The target is a YkgJ family cysteine cluster protein from Lachnospiraceae: MSEFTRNPVHLGGKEIAVDDTFKFSCSGCGNCCRWRNNKIAGNEIFLSEPDIIRISKLLNLPIVQVIEKYVKIDYDSDLNIYLCRLKIKSTGVCVFLRTGTCHIYEGRPRTCALYPLAREIQVYFDSRREHYAHYEDKYYICSDKEPQYKCGDAFQYTVGAWLAKNRVPIEDTDDREWFTKLISLSEKGKKLSADDPLHRNLFCELYLSNMNDKFDDRKGKRIDD

The starting design is an 89-residue minibinder: MKRKIESMDGVYLLTFDNESGDDYYMIVILDENNNILLILFADDPKKEYENEDGSITYEFEHEDDDGKYIYIVTVDKNGKITAKRIKLD

Structure prediction before any mutation:
């Protein structure tokens, strides 16, 4: 089993254990929200379906409307599937950064909530149990040469305390289950060209699963079937 | 043709970007409870044309258990979407 669902934001970071400590204080500089200046995050914030659901609940908007307004859907050639990312304004600033503050702070995507940490969720399938997955999480902290170099070091945290402060569970069941699904759908996507219409069905399974009970297959649309 | 034209609310256009090829679109129509009523795959419209005000209109045929319809989706220059449908005989 490969570690297919790695979080891409750990470039240049050093692995850190959950009970290890680091120093950090937010300086309010906004560099992580200005993705054009944040090479460590890969220039765009990747979104899981749980991330979008949290934004949807915070803004009181349907998931589809959040996607339409605030999300970019791009084909990922490494995973052979369409993935969601936060929109970036032409100025290089996150769509949600307004007047120097994040308008979705309490519902931030995990990537944003974990900063300056990055989390890699490693998914292993148990060959003895059908559909059972085992998870290992690894954490990384950004190096001194990253945009957070303007951040303060006034407070000391364990990795676990930082997660708790930002309301990110150490065992993040929602993201773990979603990444397990991503691996499965990515395998189906390998059998399709990027322009195959079946990618839209895979997208619905991956990002619209809370709404899929109403989605028809090739027999036409059924509501409450 | 004598047909009923129905305006539709809760219509959203999702754009799928493919750097190596053409973009394509998915039109999602929600009911009044924000459940998905219908998904239309907009990369194959029956008709596509630009209107005098610069908006673009797409026409789709879709058949379901209730009958056959034409969905007329207009996207203006600002990205605002309006839709209506016409039941075919």
């Amino acid at each position: 089993m490969s570690e297919f669902t790695r979080n891409p934001v750990h470039l240049g970071g050093k692995e850190i254990a959950v009970d290890d400590t680091f120093k950090f204080s937010c300086s309010g500089c906004g560099n992580c929200c200005r993705w054009r200046n944040n090479k460590i995050a890969g220039n765009e914030i990747f979104l899981s379906e749980p991330d979008i659901i949290r934004i949807s609940k915070l803004l009181n908007l349907p998931i589809v409307q959040v996607i339409e307004k605030y999300v970019k859907i791009d084909y990922d050639s490494d995973l052979n599937i369409y993935l969601c990312r936060l929109k970036i304004k032409s100025t290089g600033v996150c769509v949600f950064l307004r007047t120097g503050t994040c308008h979705i702070y309490e519902g931030r995507p995990r990537t944003c909530a974990l900063y300056p940490l990055a989390r890699e969720i490693q998914v292993y399938f148990d060959s003895r149990r059908e559909h059972y997955a085992h998870y290992e999480d690894k954490y990384y902290i950004c190096s001194d040469k990253e945009p957070q170099y303007k951040c303060g070091d006034a407070f000391q945290y364990t990795v676990g305390a930082w997660l708790a402060k930002n309301r990110v569970p150490i065992e993040d069941t929602d993201d773990r289950e979603w990444f397990t699904k991503l691996i499965s759908l990515s395998e189906k996507g390998k059998k399709l060209s990027a322009d195959d219409p079946l990618h839209r069905n895979l997208f619905c399974e991956l990002y619209l699963s809370n709404m899929n009970d109403k989605f028809d297959d090739r027999k036409g649309k059924r509501i409450d079937d | 043709m004598k047909r009923k034209i129905e305006s539709m609310d809760g219509v959203y256009l999702l754009t799928f970007d493919n750097e190596s090829g053409d973009d394509y679109y998915m039109i999602v129509i929600l009911d009044e409870n924000n459940n998905i009523l219908l998904i239309l795959f907009a990369d194959d419209p029956k008709k596509e044309y630009e209107n005098e005000d610069g908006s673009i209109t797409y026409e789709f045929e879709h058949e379901d258990d209730d009958g056959k319809y034409i969905y007329i989706v207009t996207v203006d220059k600002n990205g605002k979407i309006t839709a209506k449908r016409i039941k075919l005989d």

The site on the target has three parts. One is a helix carrying V64, Q65, I67 and E68, with P62 just before it. Beside it lies a strand running from K72 to Y75, with Y82 nearby. The last is another helix, carrying R200, F203 and C204, followed by a loop with M211 and F215.

The binder meets this surface mainly with three strands. Strand 2 crosses the V64 helix and pairs with the target's strand, while strands 3 and 4 reach toward the R200 helix and its loop.

All structures and outcomes here are computed, not measured. Each variant is built on, and compared with, the parent sequence, meaning the best design up to that point.

## Variant 1: F16W

Next to the parent sequence, the F16W variant is predicted to bind the target far worse. Binder F16 sits on strand 2, nestled among the target's I73, Y82, R200 and F203. Tryptophan reaches the same residues, but the binder moves, losing the backbone hydrogen bonds from its L13 to target E68 and from its D17 to target I73. The larger ring probably fits only by pushing strand 2 out of place.

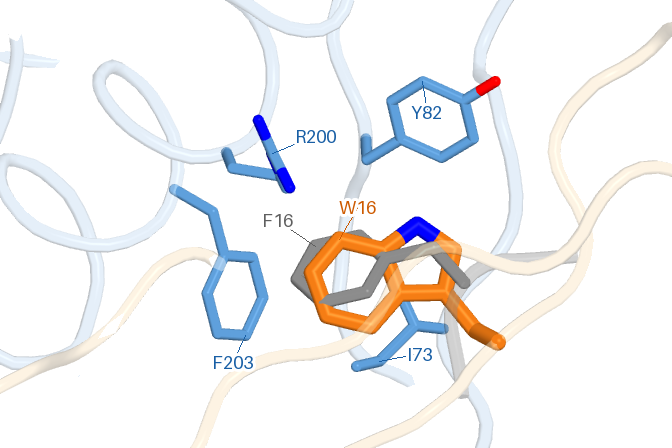
F16W, with the old side chain in gray, the new one in orange, and target residues I73, Y82, R200 and F203 in blue. Dashes in these pictures mark polar contacts in a single prediction; only those that persist from model to model count as bonds in the text.

## Variant 2: L30H

The thing to know about L30H is that it greatly weakens the predicted interaction. Binder L30, on strand 3, rests against target P62. Histidine only grazes the target's P62 and V64, and the binder settles differently. Proline and valine offer a nonpolar surface, which likely suits leucine better than a polar ring.

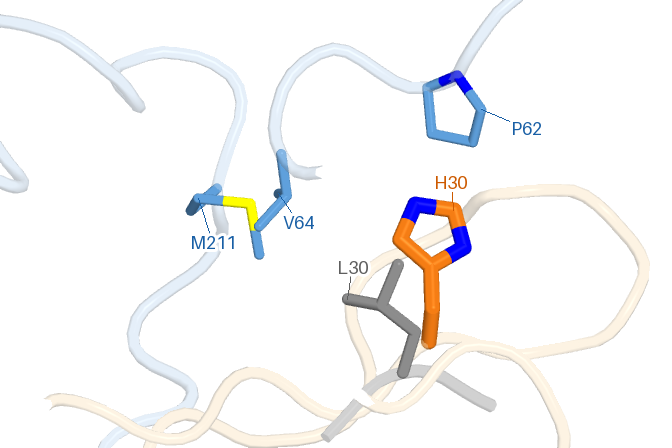
L30H beside target residues P62, V64 and M211.

## Variant 3: Y12W

The Y12W variant is modelled as binding far less tightly than the parent sequence. On strand 2, binder Y12 lies across the target's V64, Q65 and E68 and hydrogen bonds to Q65. Tryptophan gives up that bond and the E68 contact. The binder also shifts, and its L13 backbone lets go of target E68, suggesting that the bulkier ring sits poorly on this helix.

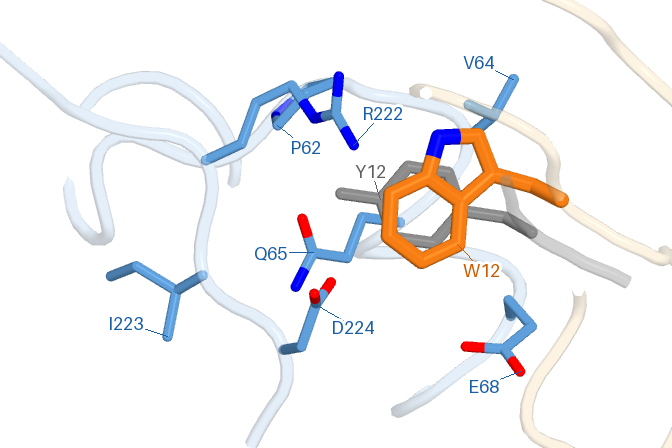
Y12W with nearby target residues, including P62, V64, Q65 and E68.

## Variant 4: L14Y

With L14Y present, the binder's hold on the target is expected to loosen sharply. Binder L14, on strand 2, tucks against the target's V64, I67 and E68. The variant cannot be placed reliably on the target, so its contacts are unknown. One plausible reading is that a long, rigid tyrosine has no room where leucine meets the helix.

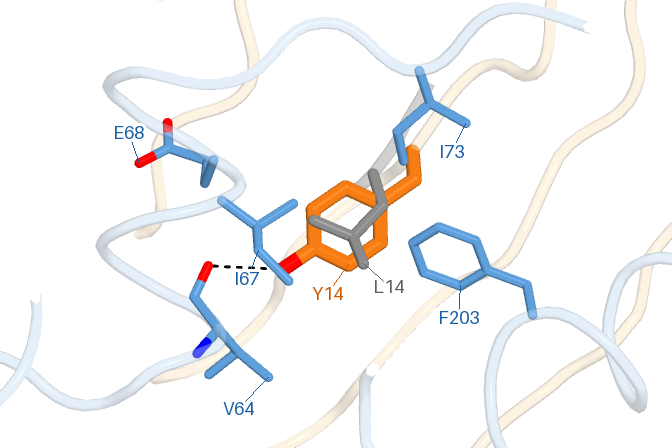
L14Y among target residues V64, I67, E68, I73 and F203.

## Variant 5: M26L

With M26L, the design ranks below the parent sequence in predicted binding. Binder M26 extends from strand 3 to the target's R200, F203 and C204, and of these leucine reaches only R200. Both side chains are hydrophobic, so the difference probably comes from shape: methionine is longer and unbranched, and can thread farther toward the helix.

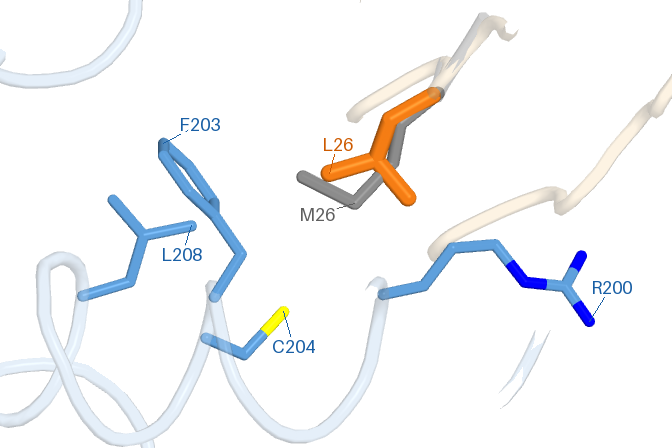
M26L facing target residues R200, F203, C204 and L208.

## Variant 6: D17K

Under D17K, predicted binding is better. Binder position 17 is where strand 2 pairs, backbone to backbone, with the target's I73 and Y75. Aspartate there holds its negative charge close to that of target D74. Lysine keeps the pairing without that close approach. As the binder adjusts, its E19 meets the target's Y75 and A194, and its Y24 leaves target R200.

A longer, more flexible side chain may be easier to accommodate here than aspartate, whose charge is held near the backbone. D17K is carried forward into the parent sequence.

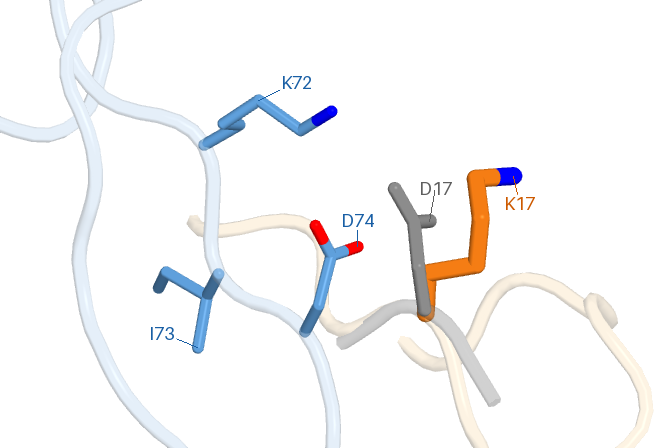
D17K alongside target residues K72, I73 and D74.

## Variant 7: Y12D/Y25I

Compared with the parent sequence, Y12D/Y25I is predicted to bind far worse. Where binder Y12 covers the target's V64, Q65 and E68, aspartate rests only on V64 and brings a negative charge near E68. The binder moves and loses its L13 backbone bond to that glutamate.

Binder Y25, on strand 3, only brushes target R200, and isoleucine makes no lasting contact. Position 12 is therefore the likelier cause, though this variant does not separate the changes.

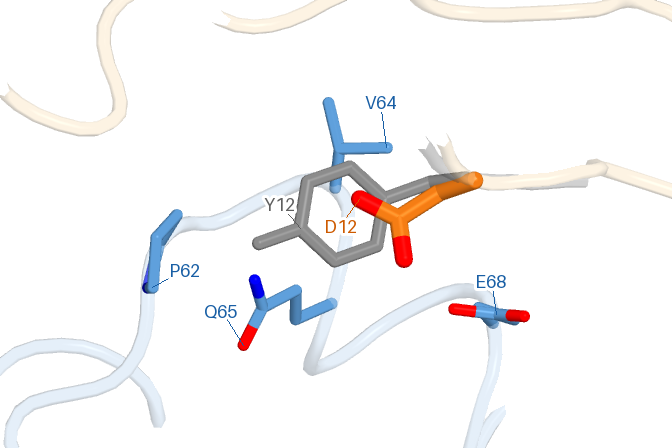
Y12D against target residues P62, V64, Q65 and E68.

## Variant 8: K17E/L38I

What K17E/L38I does is strengthen the predicted interaction. Binder E17 keeps the backbone pairing with the target's I73 and Y75 and adds contact with D74. At binder position 38, on strand 4, neither leucine nor isoleucine touches the target consistently.

An acid is back at position 17, so simple charge repulsion is unlikely to be the whole story of the original aspartate. Glutamate's extra carbon may let it lie against target D74 while turning its charge away. Neither change can take the credit alone, and both enter the parent sequence.

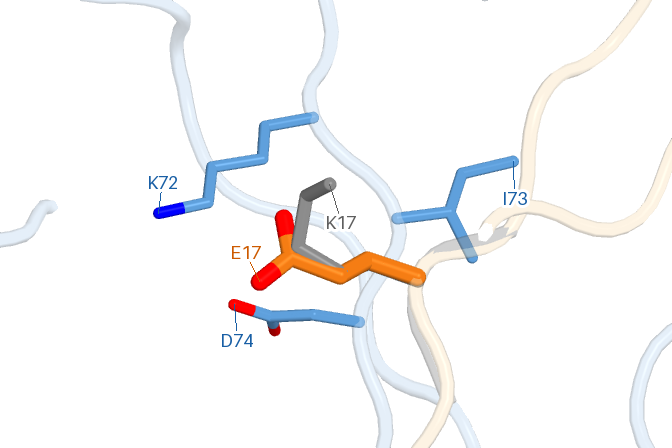
K17E alongside target residues K72, I73 and D74.

## Variant 9: Y24K/I39M

The Y24K/I39M variant is computed to bind less tightly than the parent sequence. On strand 3, binder Y24 only skims target Y82, whereas lysine lies against target D195. On strand 4, binder I39 leans on target F215, and methionine adds the target's R200 and C204.

The binder repositions, however, taking its E19 away from target Y75 and A194 and its L30 away from target V64. The new contacts apparently do not repay those losses, and either change could be responsible.

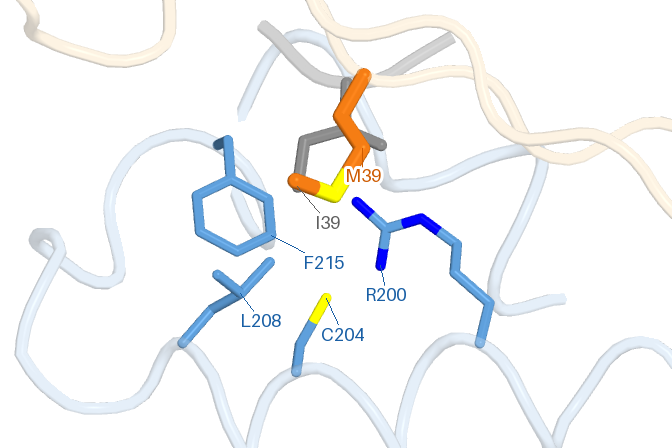
I39M with target residues R200, C204, L208 and F215.

## Variant 10: Y12F

Once Y12F is in place, the binder's predicted hold loosens greatly. Phenylalanine is tyrosine without the hydroxyl, and it still covers the target's V64, Q65 and E68, although the binder sits differently. The hydroxyl may suit the polar side chains on this helix. But its hydrogen bond to target Q65, seen in the starting design, is not a steady feature of the parent sequence, so the contacts do not explain so large a drop.

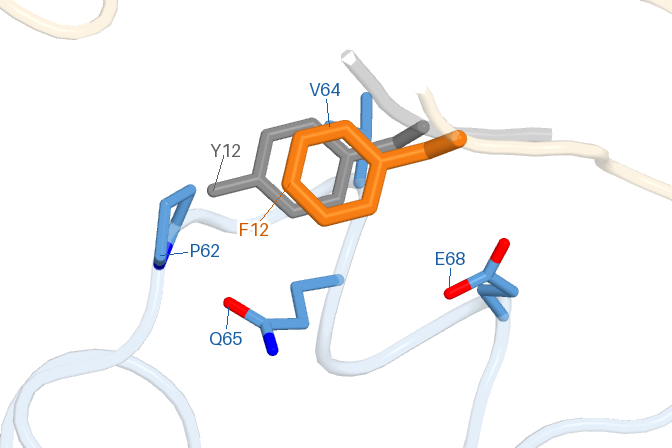
Y12F against target residues P62, V64, Q65 and E68.

## Variant 11: I39M/H62K

With I39M/H62K, the design is predicted to rank below the parent sequence as a binder. Methionine at binder position 39 keeps target F215 and adds C204, while binder M26 loses touch with target F203. The binder's position 62, on strand 6, has no regular contact with the target as histidine or lysine. That points toward position 39, though an indirect effect of H62K cannot be excluded.

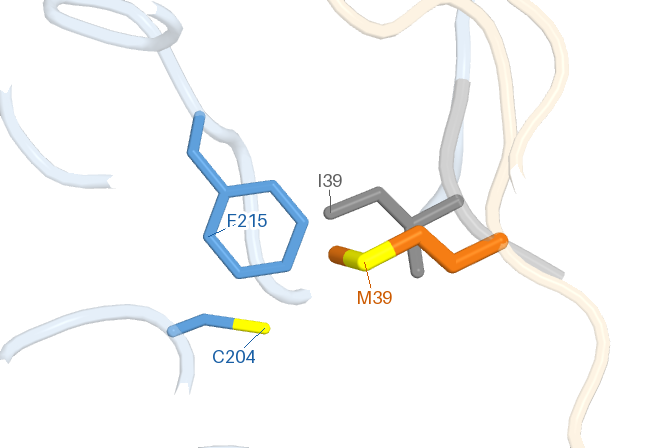
I39M next to target residues C204 and F215.

## Variant 12: L14A/F41V

Under L14A/F41V, computed binding is far worse. In the parent sequence, binder L14 sits against the target's I67 and E68, and binder F41, on strand 4, lies against target R200. Both changes shrink a hydrophobic side chain, and no dependable arrangement of the complex emerges. Losing packing on both helices at once is a reasonable guess, but the share of each change is unknown.

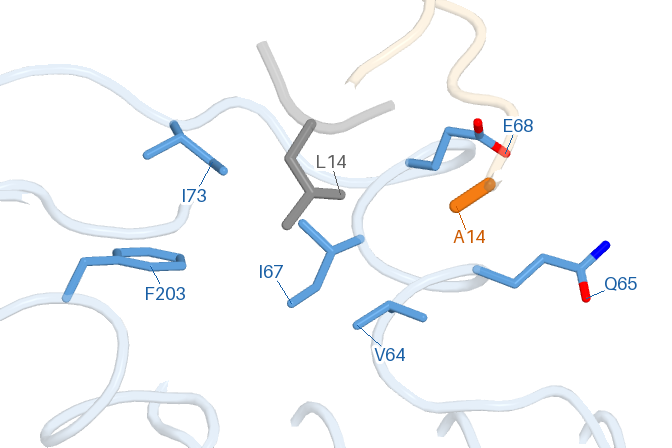
L14A, with the variant laid onto the parent sequence's pose, near target residues V64, Q65, I67, E68, I73 and F203.

## Variant 13: I39M

Set beside the parent sequence, I39M alone is predicted to bind worse. Methionine again touches the target's C204 and F215, and binder M26 again loses target F203. There are gains elsewhere, including binder F16 against target R200 and binder N34 against target P62.

This isolates I39M as unfavorable without help from a second change. Isoleucine branches close to the backbone and favors strands, so it may support strand 4 better, but the contacts do not settle the reason.

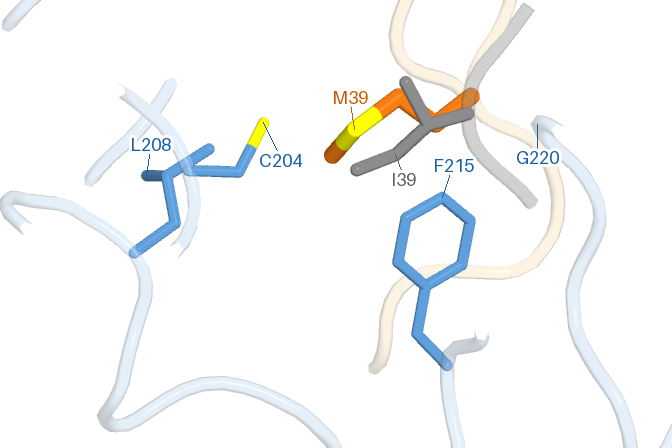
I39M with target residues C204, L208, F215 and G220.

## Variant 14: Y12F/I39M

The main point about Y12F/I39M is that it greatly weakens the modelled interaction. Binder F12 stays on the target's V64, Q65 and E68, and binder M39 touches target C204 and F215. The binder shifts, and its E19 slips off target A194. Each change is unfavorable alone, and there is no sign that either rescues the other.

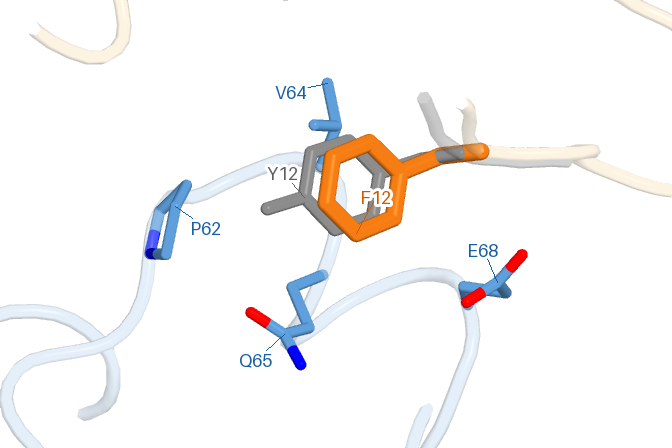
Y12F with target residues P62, V64, Q65 and E68.

## Variant 15: L37Y

The L37Y variant is expected to bind far less tightly than the parent sequence. At this position on the binder's strand 4, neither side chain stays in contact with the target. Elsewhere, binder N18 and Y24 gain hydrogen bonds to target D195, and binder E19 loses target A194. These differences do not explain the result; an effect on the binder's own fold is one possibility.

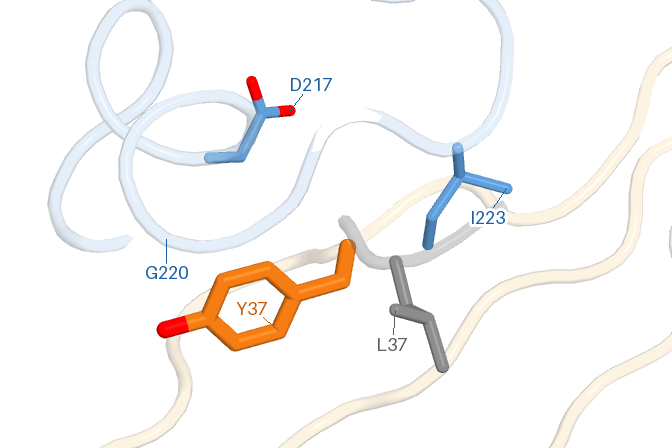
L37Y, with the old binder laid onto the new pose, near target residues D217, G220 and I223.

## Variant 16: F41Y

With F41Y present, the binder's predicted hold stays about the same. Tyrosine lies against target R200 as phenylalanine does, which fits the general liking of aromatic rings for arginine's flat, charged end. Binder Y12 gains a hydrogen bond to target Q65, and binder M26 trades target F203 for R200. With no clear gain, the parent sequence keeps F41.

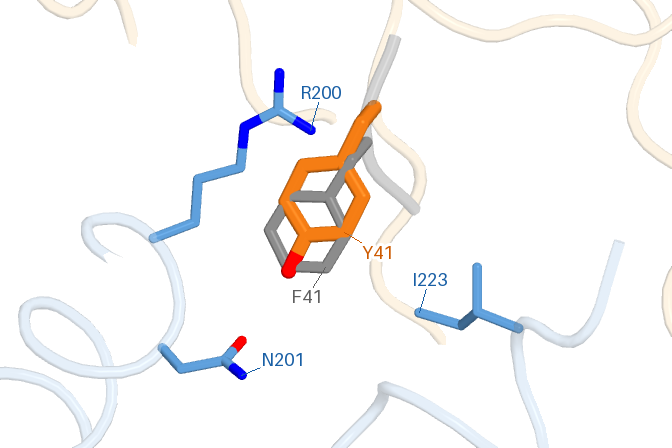
F41Y beside target residues R200, N201 and I223.

## Variant 17: F41H

With F41H, the design ranks alongside the parent sequence in predicted binding. The smaller ring makes only glancing contact with target R200, which suggests that close packing at binder position 41 is not essential. Binder M26 also loses target F203 at no evident cost, so that loss alone is a poor explanation for the I39M results. The parent sequence is unchanged.

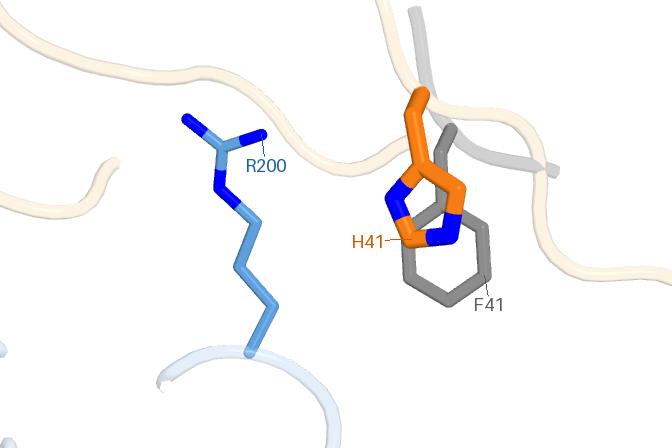
F41H beside target residue R200.

## Variant 18: I39Y/F41E

Under I39Y/F41E, modelled binding is far worse. Binder Y39 keeps target F215 and reaches G220, while binder E41 forms a salt bridge with target R200. These contacts look attractive and do not account for the outcome. Tyrosine may fit less well than isoleucine, or the salt bridge may not repay the cost of stripping water from the charges. Neither change is tested alone.

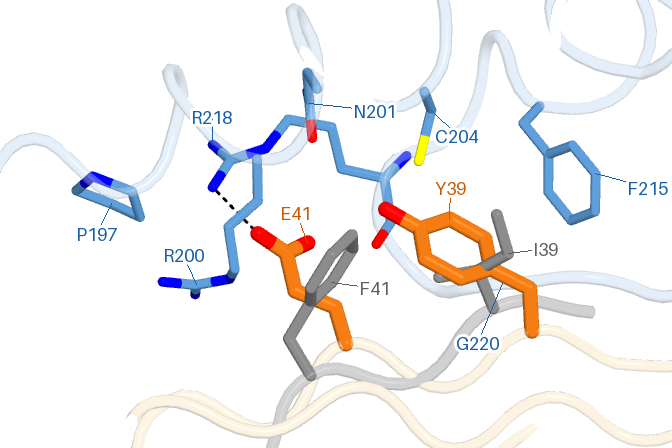
I39Y/F41E with surrounding target residues, including R200, C204, F215 and G220.

## What this target wants

The best design is variant 8, which carries D17E/L38I relative to the starting design and is predicted to bind far better than it, with a confidently modelled interface.

Its sequence is: MKRKIESMDGVYLLTFENESGDDYYMIVILDENNNILIILFADDPKKEYENEDGSITYEFEHEDDDGKYIYIVTVDKNGKITAKRIKLD

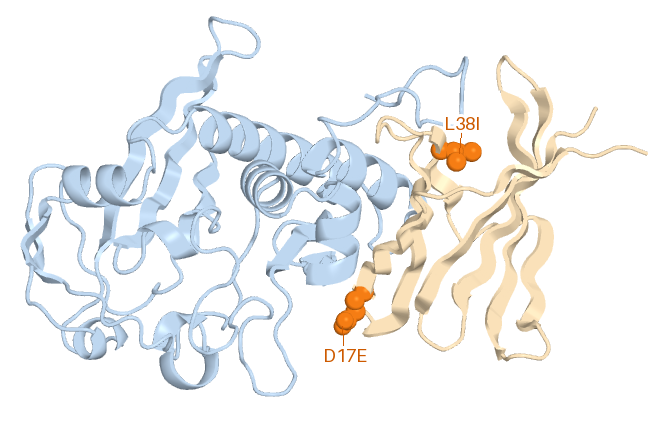
The whole final complex, with the target in pale blue, the binder in pale orange, and the side chains changed by D17E/L38I as orange spheres.

The predictions favor a binder whose strand 2 lies snugly along the target, with backbone hydrogen bonds from binder L13 to target E68 and from binder position 17 to target I73 and Y75. At position 17, lysine does better than aspartate, and glutamate together with L38I does better still, hinting that length matters more than charge.

Along that strand, they favor tyrosine at position 12 and leucine at 14 against the target's V64 helix, and phenylalanine at 16 among target I73, Y82 and F203. On the neighboring strands they favor hydrophobic side chains of particular shapes: binder M26 reaching target F203 and C204, binder L30 on target P62, V64 and M211, and binder I39 on target F215. Near target R200, where binder D43 makes a salt bridge, binder position 41 accepts phenylalanine, tyrosine or histidine about equally.

The binder changes to avoid, by these predictions, are extra bulk at 14 or 16, a shorter reach at 26, a polar ring at 30, tyrosine at 37, methionine at 39, and even close aromatic substitutes at 12. Several variants add contacts and still lose ground, so preserving the fit of these side chains appears to count for more than touching more of the target.